Client: This site mixes exposed strands, hydrophobic patches and charged side chains, so a binder has to cover greasy surface without stranding polar groups. The target is the pyrroloquinoline quinone biosynthesis protein PqqD from candidate division MSBL1, or a domain of it, and the binder is an antibody Fv.

Target: MELSKHAKVRMEKFGAVIFDTLKEDVFTTNEQGAEIVQLLQNGKSQREIIEELTNRYDENHDDIASDVNNFLDELAEKEILVGVE

Starting design: VH: QVQLLESGGKLVKPGGSLRLSCAASGFTIRNYVMIWIRQAPGKGLEWISYIIWDADNTIYADSLMGRFTISRDNAKNSLYLQMNSLRTEDTAVYYCARGGEDSKFGPGYRNGFDHWGQGTLVTVSS VL: DIVMTQSPLSLPVTPGEPASISCRSSQSLQIFEGVSFLEWYLQKPGQSPQLLIYLAKKRASGVPDRFSGSGSGTDFTLKISRVEAEDAGVYYCMQDLQLPLTFGGGTKVEIK

Here is the predicted structure of the unmutated complex.
Amino acid sequence: MELSKHAKVRMEKFGAVIFDTLKEDVFTTNEQGAEIVQLLQNGKSQREIIEELTNRYDENHDDIASDVNNFLDELAEKEILVGVE
Amino acid sequence: QVQLLESGGKLVKPGGSLRLSCAASGFTIRNYVMIWIRQAPGKGLEWISYIIWDADNTIYADSLMGRFTISRDNAKNSLYLQMNSLRTEDTAVYYCARGGEDSKFGPGYRNGFDHWGQGTLVTVSS
Amino acid sequence: DIVMTQSPLSLPVTPGEPASISCRSSQSLQIFEGVSFLEWYLQKPGQSPQLLIYLAKKRASGVPDRFSGSGSGTDFTLKISRVEAEDAGVYYCMQDLQLPLTFGGGTKVEIK
């Protein structure tokens, strides 16, 4: 899975701003969502993202996995994330 | 239906304290950015404070730091504003408002503040 | 802090006529070309504010299409194509790019 070639990303203090230049849609994240976007830009898989965040944060693994899964599903639904099975 | 209802506004003397409440229904406040905004009589809107999913991560306008404390009770689905050392310039209608959904790891929607309460009047006078 | 400046301060309008309100920011609100973090709110007499426009040009749910937002960077415009009596009130712009969140001083639209 990877970000669409039409998706431009800007990192801001509040989070990431994702602009789909094809659909002219805007999607914004919080600061932790921006970490997920950065990991996607670095070619990480869903499993690798969950593992990385679980190592970074003192949070329940299943809660992190649920948030990541929901976030990636939303990006795929909006066609910002492509190649999702 | 999403609804926000402020309460607790009244007449207080300078130097006094007051706690405002904002009861939310139709949504879970824990999952949203919540703010307090005030409007002095005949004046414009002024942002006061901001609270997100992590209740320990609160942000205040610099001029109010140290006097006002925002808090949230997820079990009661309610937002609070504790105001201390009140001054006459704190006289205003106080609104709570709902911002975008903000989960721990994911979206932080910036789609504006789409639901506001009716406001509660705080009068600070001798 | 980002300073938001609105003009005019007061705008009397005949029903059925267009209205235009200007908002300027002291620094750019633009992240990408066509993407600026500016909002418009209407406060009708005796009511709390209501969201009209976000991201400079997107209408909030339930907002009539006679309201449109335009502009980018530091200069923004709210237009009402045909003013109705219910449109009377004070219009505020707000930047949602950085904290503190800051509002313009307001533009009072009055029906003549």

Consultant: Every structure and binding effect here comes from computation, not measurement. Numbering is sequential along each chain, without an antibody scheme. Binder residues carry VH or VL; all others are the target's. The template is the best design so far.

Client: Is VH G106D + VL F37L harmful or helpful? The glycine makes a backbone hydrogen bond with N30, and the phenylalanine rests against F14, V17 and T28.

Consultant: Harmful, by prediction. The pose shifts: the aspartate hydrogen-bonds to T28, the leucine finds no steady partner, and VH D102 and VH S103 release N30. Either mutation could be responsible, and neither is kept.

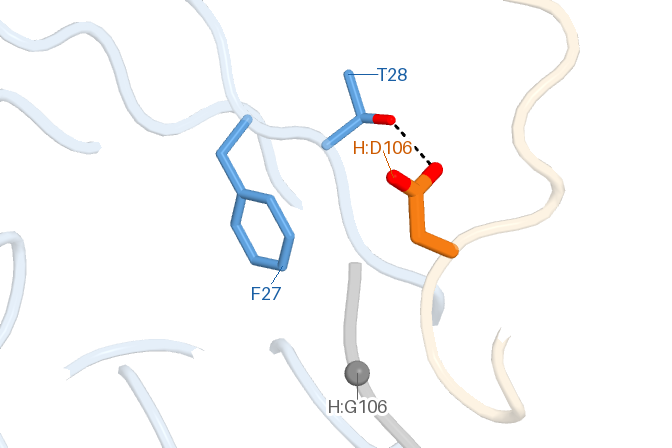
VH G106D near F27 and T28, with the old residue gray, the new one orange and target residues blue. In every panel, a dashed line is a polar contact in that particular model; the text follows the consensus of the predictions, so the two can differ.

Client: VL I31 lies against R10, E12 and V17. Is the VL I31E design worse at binding than the template?

Consultant: Yes, it is predicted to be far worse. Glutamate holds none of those contacts, and VL L55 loses V26. Despite the nearby R10, an acid probably sits poorly beside E12 and hydrophobic V17.

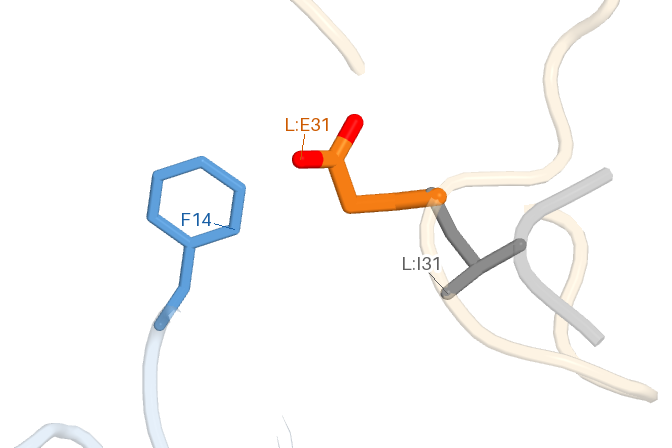
VL I31E, shown with target F14.

Client: VH F105 touches Q32, L53, Y57, I64 and D67. Tell me whether VH F105I loses or gains affinity.

Consultant: Neither, as modelled, so the template stays. The pose shifts, putting isoleucine against F27, F71, E74, L75 and K78, while the loop loses hydrogen bonds to N30. The new packing may offset what is surrendered.

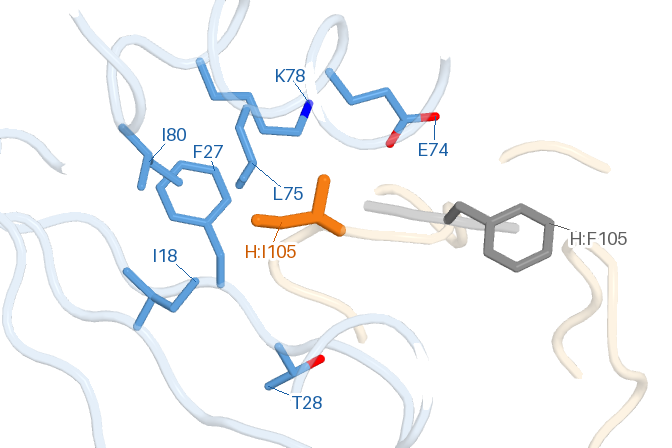
VH F105I among target F27, E74, L75 and K78.

Client: Would binding be better or worse after VH P107F + VL I31V? The proline contacts F27 and F71; the isoleucine, R10, E12 and V17.

Consultant: Far better, the prediction says, and this becomes the template. VH F107 keeps F27 and F71 and reaches E74, L75 and K78, while VL V31 makes a backbone hydrogen bond to R10. The ring plausibly fills the space between strand and helix, though this design cannot apportion credit between the mutations.

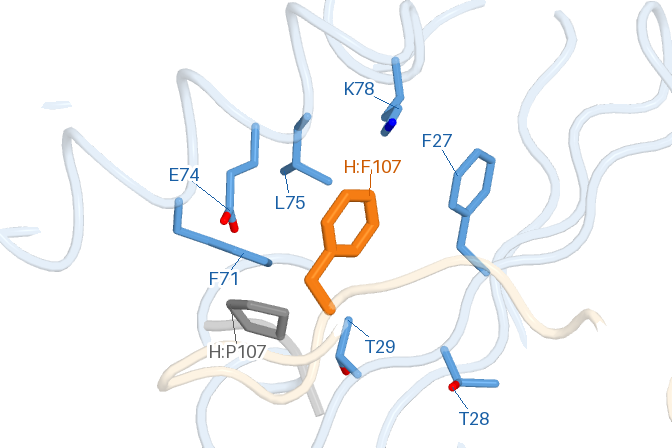
VH P107F with target F27, F71, E74, L75 and K78.

Client: VH R110 now pairs its backbone with V26, leans on V26 and T28, and hydrogen-bonds to T28. Does VH R110Y harm or help?

Consultant: Neither, in the model, so arginine stays. Tyrosine gives up the T28 hydrogen bond but preserves the packing and backbone pairing, which suggests that the arginine's charged tip is dispensable.

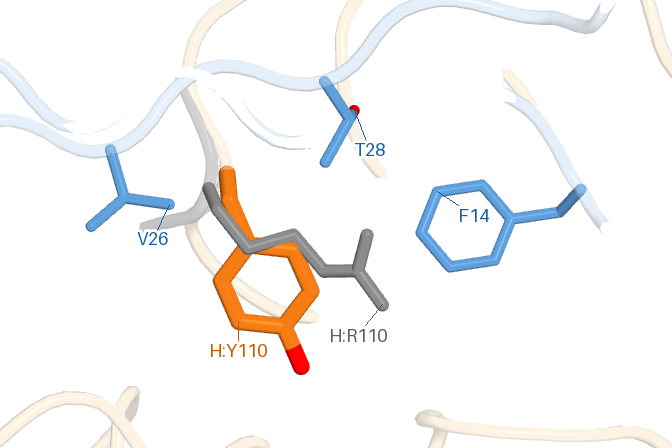
VH R110Y beside target F14, V26 and T28.

Client: Does VH F107T bind worse than the template? It removes the ring lying against F27, F71, E74, L75 and K78.

Consultant: Yes, weaker binding is expected. Threonine touches F27, T29 and F71 and hydrogen-bonds to E74, but falls short of L75 and K78. That polar bond seems a poor trade for broad hydrophobic coverage.

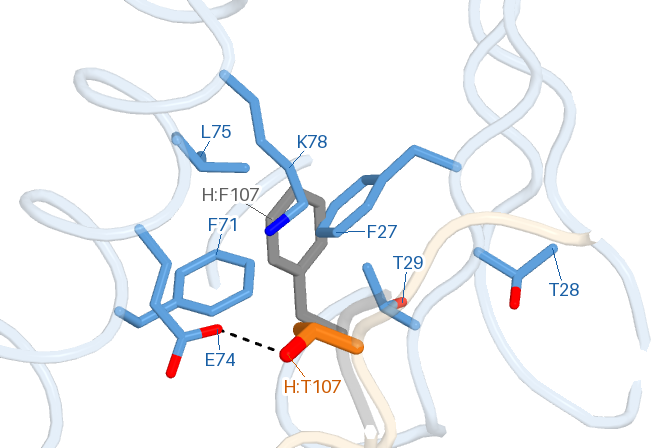
VH F107T near target F27, T29, F71 and E74.

Client: Is affinity lost or gained with VH R110W, replacing the arginine that lies along V26 and T28?

Consultant: The computed affinity is about level, and the template stands. Tryptophan retains only the backbone bond with V26. Arginine, tyrosine and tryptophan all share that bond, so the main chain probably matters most here.

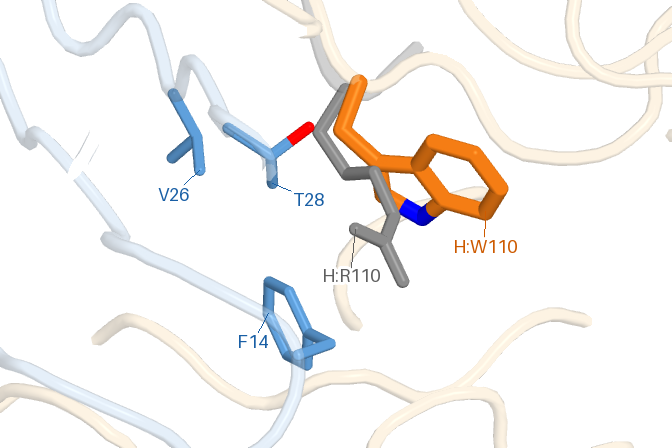
VH R110W beside target F14, V26 and T28.

Client: Would VH F107M bind better or worse, with methionine taking the ring's place among F27, F71, E74, L75 and K78?

Consultant: Worse, by prediction. Methionine reaches all of them except E74, and VL F37 slips off T28. Hydrophobicity alone seems insufficient; a flat, rigid ring may fit better against aromatic F27 and F71.

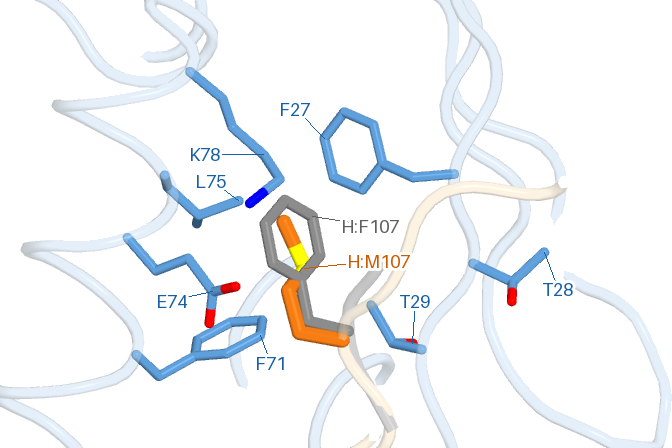
VH F107M among target F27, F71, L75 and K78.

Client: VL F37 covers V17, V26 and T28 in this template. Is VL F37R harmful or helpful?

Consultant: Very harmful, as modelled. Arginine only grazes F14 and T28. This strand surface is largely nonpolar, so it probably offers little compensation for stripping water from a charged group.

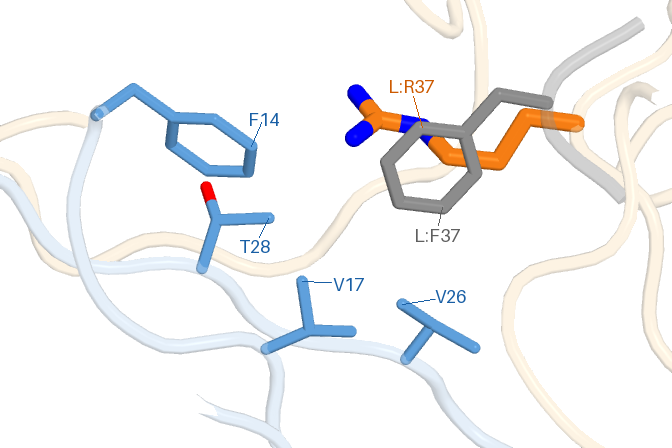
VL F37R with target F14, V17, V26 and T28.

Client: Is VH S103K + VL L97I worse than the template? The serine just brushes E74, and the leucine F14.

Consultant: Yes, predicted binding is worse. Lysine gains a salt bridge with E74 and a backbone bond to N30, while isoleucine still hardly meets F14. However, VH K104 loses D67 and VH F105 loses its backbone pairing with N30. Those losses may outweigh the gains, but neither mutation can be singled out.

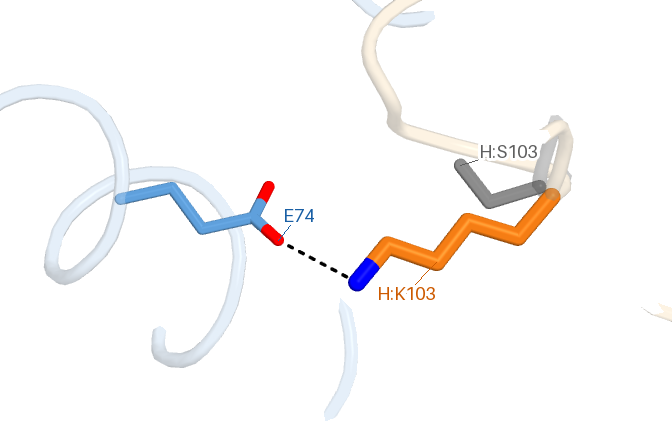
VH S103K near target E74.

Client: VH E101 makes only glancing contact with K78. Does VH E101R lose or gain affinity?

Consultant: It loses affinity in the prediction. Arginine has no lasting contact, and the salt bridge between VL K58 and D25 disappears. Reversing the charge near positive K78 is a plausible cause.

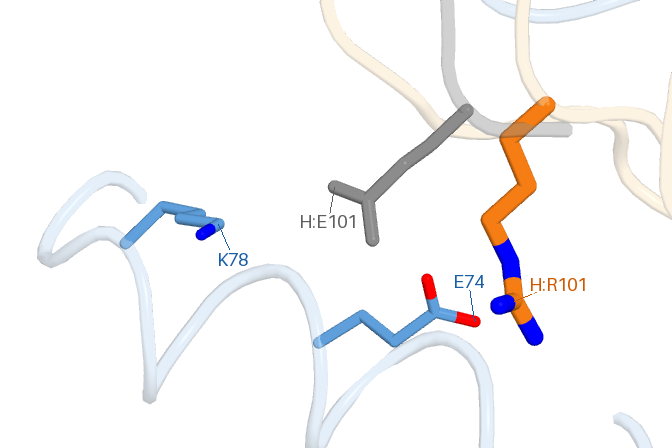
VH E101R with target E74 and K78.

Client: VH Y109 rests on D25, F27 and K78. Would binding be better or worse after VH Y109K?

Consultant: Better, as computed, making this the new template. Lysine still lies against D25 and F27 and adds a salt bridge with D25, while VH F105 gains backbone bonds to T29 and N30. Lysine's hydrocarbon stem and charged tip appear well matched to a ring beside an acid.

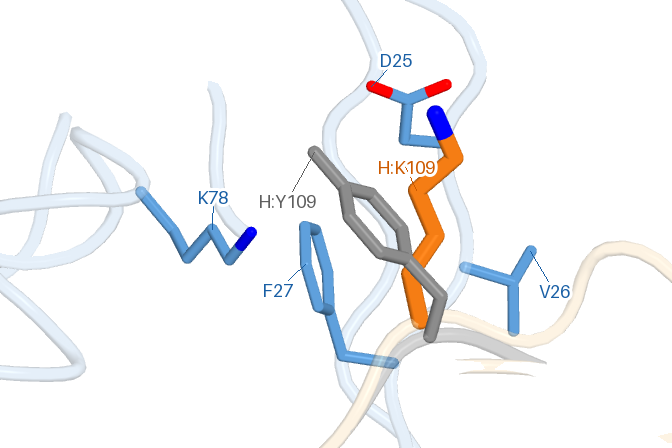
VH Y109K near target D25, F27 and K78.

Client: VH R30 has no steady contact with the target. Does VH R30S harm or help?

Consultant: Neither, by prediction, and it is not carried forward. Serine makes no contact either, as one would expect outside the interface.

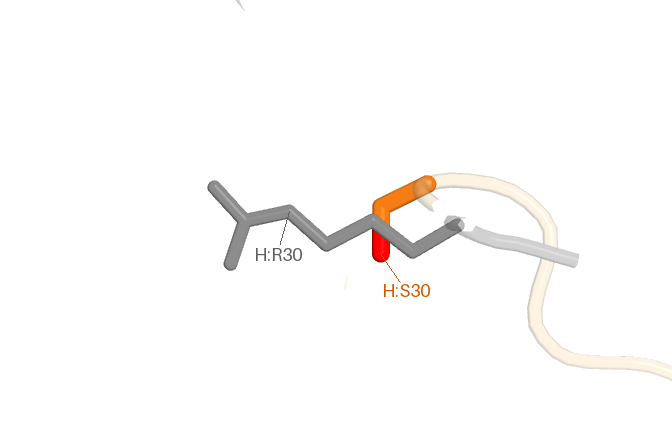
VH R30S, with no target residue close enough to show.

Client: Is VH F107Y + VH G108R worse at binding? The phenylalanine now touches F27, T29, F71, E74, L75, K78 and I80, and the glycine pairs with the T28 backbone.

Consultant: Yes, far worse in the model. Arginine preserves the backbone bond, but tyrosine misses T29 and I80, and VH K109 no longer packs against D25. Burying a hydroxyl could be costly, as could replacing a flexible glycine; the two effects cannot be separated here.

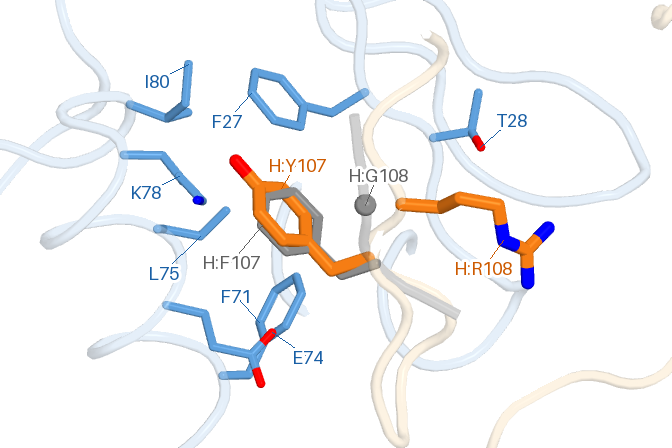
VH F107Y + VH G108R with target F27, T28, F71, L75 and I80.

Client: Tell me whether VH F107Q loses or gains affinity. It replaces that same ring, seated between F27 and the helix bearing F71 and L75.

Consultant: A large loss is predicted. Glutamine merely skims T28 and T29, and the links from VH E101 to K78 and VH S103 to E74 vanish. A polar amide seems unable to anchor the loop in this hydrophobic patch.

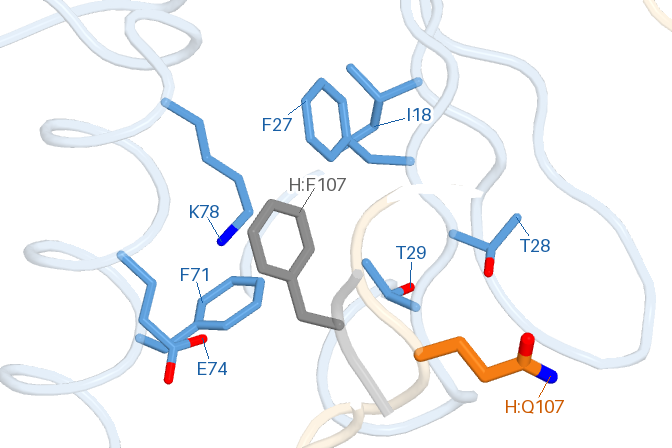
VH F107Q near target F27, T28, T29 and F71.

Client: VH G106 now lightly touches T28, T29 and N30. Would VH G106S bind better or worse?

Consultant: Neither; modelled binding is similar, so glycine stays. Serine hydrogen-bonds to N30 through both backbone and side chain, but VH E101 releases K78 and VH S103 releases E74. The loop appears to exchange one polar network for another.

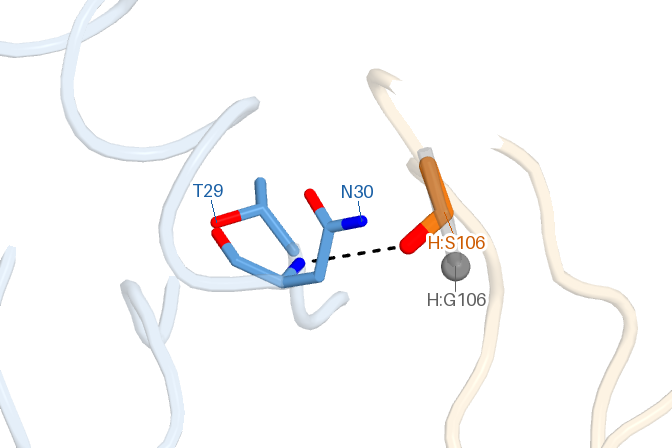
VH G106S beside target T29 and N30.

Client: VH F105 now sits against Q32, G33, I36, D67 and F71, with its backbone bonded to T29 and N30. Is VH F105M harmful or helpful?

Consultant: Helpful, by prediction, and it enters the template. Methionine has the same partners, so the contacts do not explain the gain. A flexible chain might simply settle more comfortably between the helices.

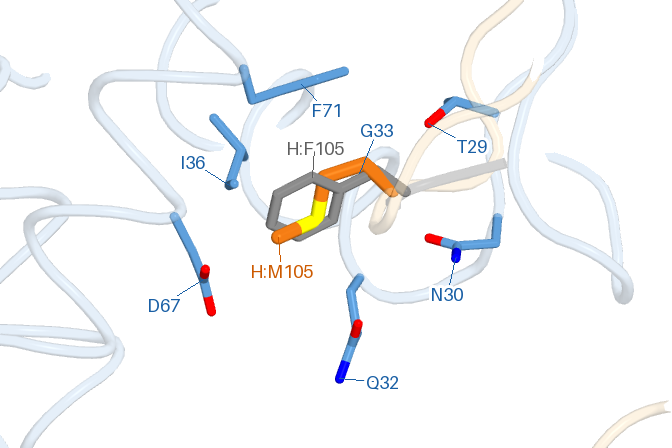
VH F105M among target Q32, G33, I36, D67 and F71.

Client: VL K58 forms a salt bridge with D25 and a hydrogen bond to the E24 backbone. Is VL K58N worse than the template?

Consultant: No, it is computed to be about equivalent, and lysine stays. Asparagine loses both interactions, suggesting that they add little, perhaps because VH K109 already engages D25.

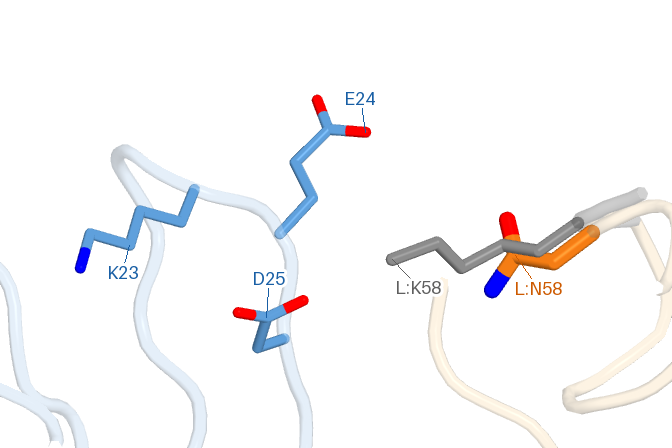
VL K58N near target K23, E24 and D25.

Client: Which design comes out best overall?

Consultant: The one carrying VH F105M + VH P107F + VH Y109K + VL I31V. It is predicted to bind far better than the starting design, and its interface is modelled with confidence.

Final design: VH: QVQLLESGGKLVKPGGSLRLSCAASGFTIRNYVMIWIRQAPGKGLEWISYIIWDADNTIYADSLMGRFTISRDNAKNSLYLQMNSLRTEDTAVYYCARGGEDSKMGFGKRNGFDHWGQGTLVTVSS VL: DIVMTQSPLSLPVTPGEPASISCRSSQSLQVFEGVSFLEWYLQKPGQSPQLLIYLAKKRASGVPDRFSGSGSGTDFTLKISRVEAEDAGVYYCMQDLQLPLTFGGGTKVEIK

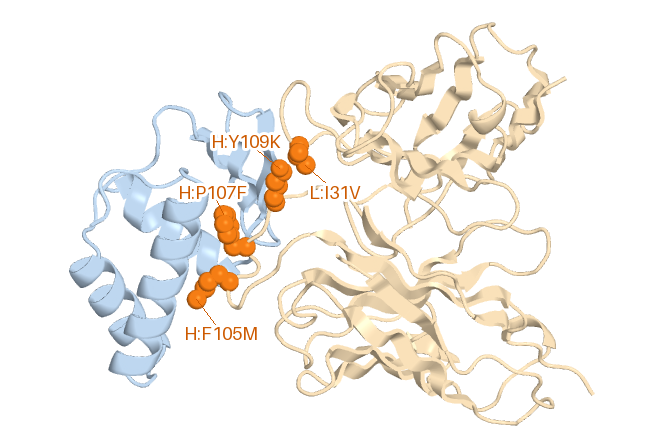
The whole final complex, with the target pale blue, the binder pale orange and side chains that differ from the start as orange spheres.

Client: So what does this target want from a binder?

Consultant: The predictions favor a VH CDR3 loop that combines hydrophobic anchors with backbone hydrogen bonds. Phenylalanine is the preferred residue at VH 107, against F27, F71, L75 and I80. Methionine suits VH 105, near I36 and F71, and lysine suits VH 109, where it meets both F27 and D25. The backbones of VH M105, VH G108 and VH R110 pair with N30, T28 and V26 respectively, with some freedom of side chain at VH 110. Around them, VH E101 and VH K104 complement the charges of K78 and D67.

On the strand face, the predictions favor nonpolar residues at VL 31 and VL 37, alongside the packing of VL F32, VL V35 and VL L55. They argue against glutamate at VL 31, arginine at VL 37 or VH 101, and small, polar or flexible replacements at VH 107. They also give little reason to add a hydrogen bond or salt bridge when the loop must give up existing ones to form it.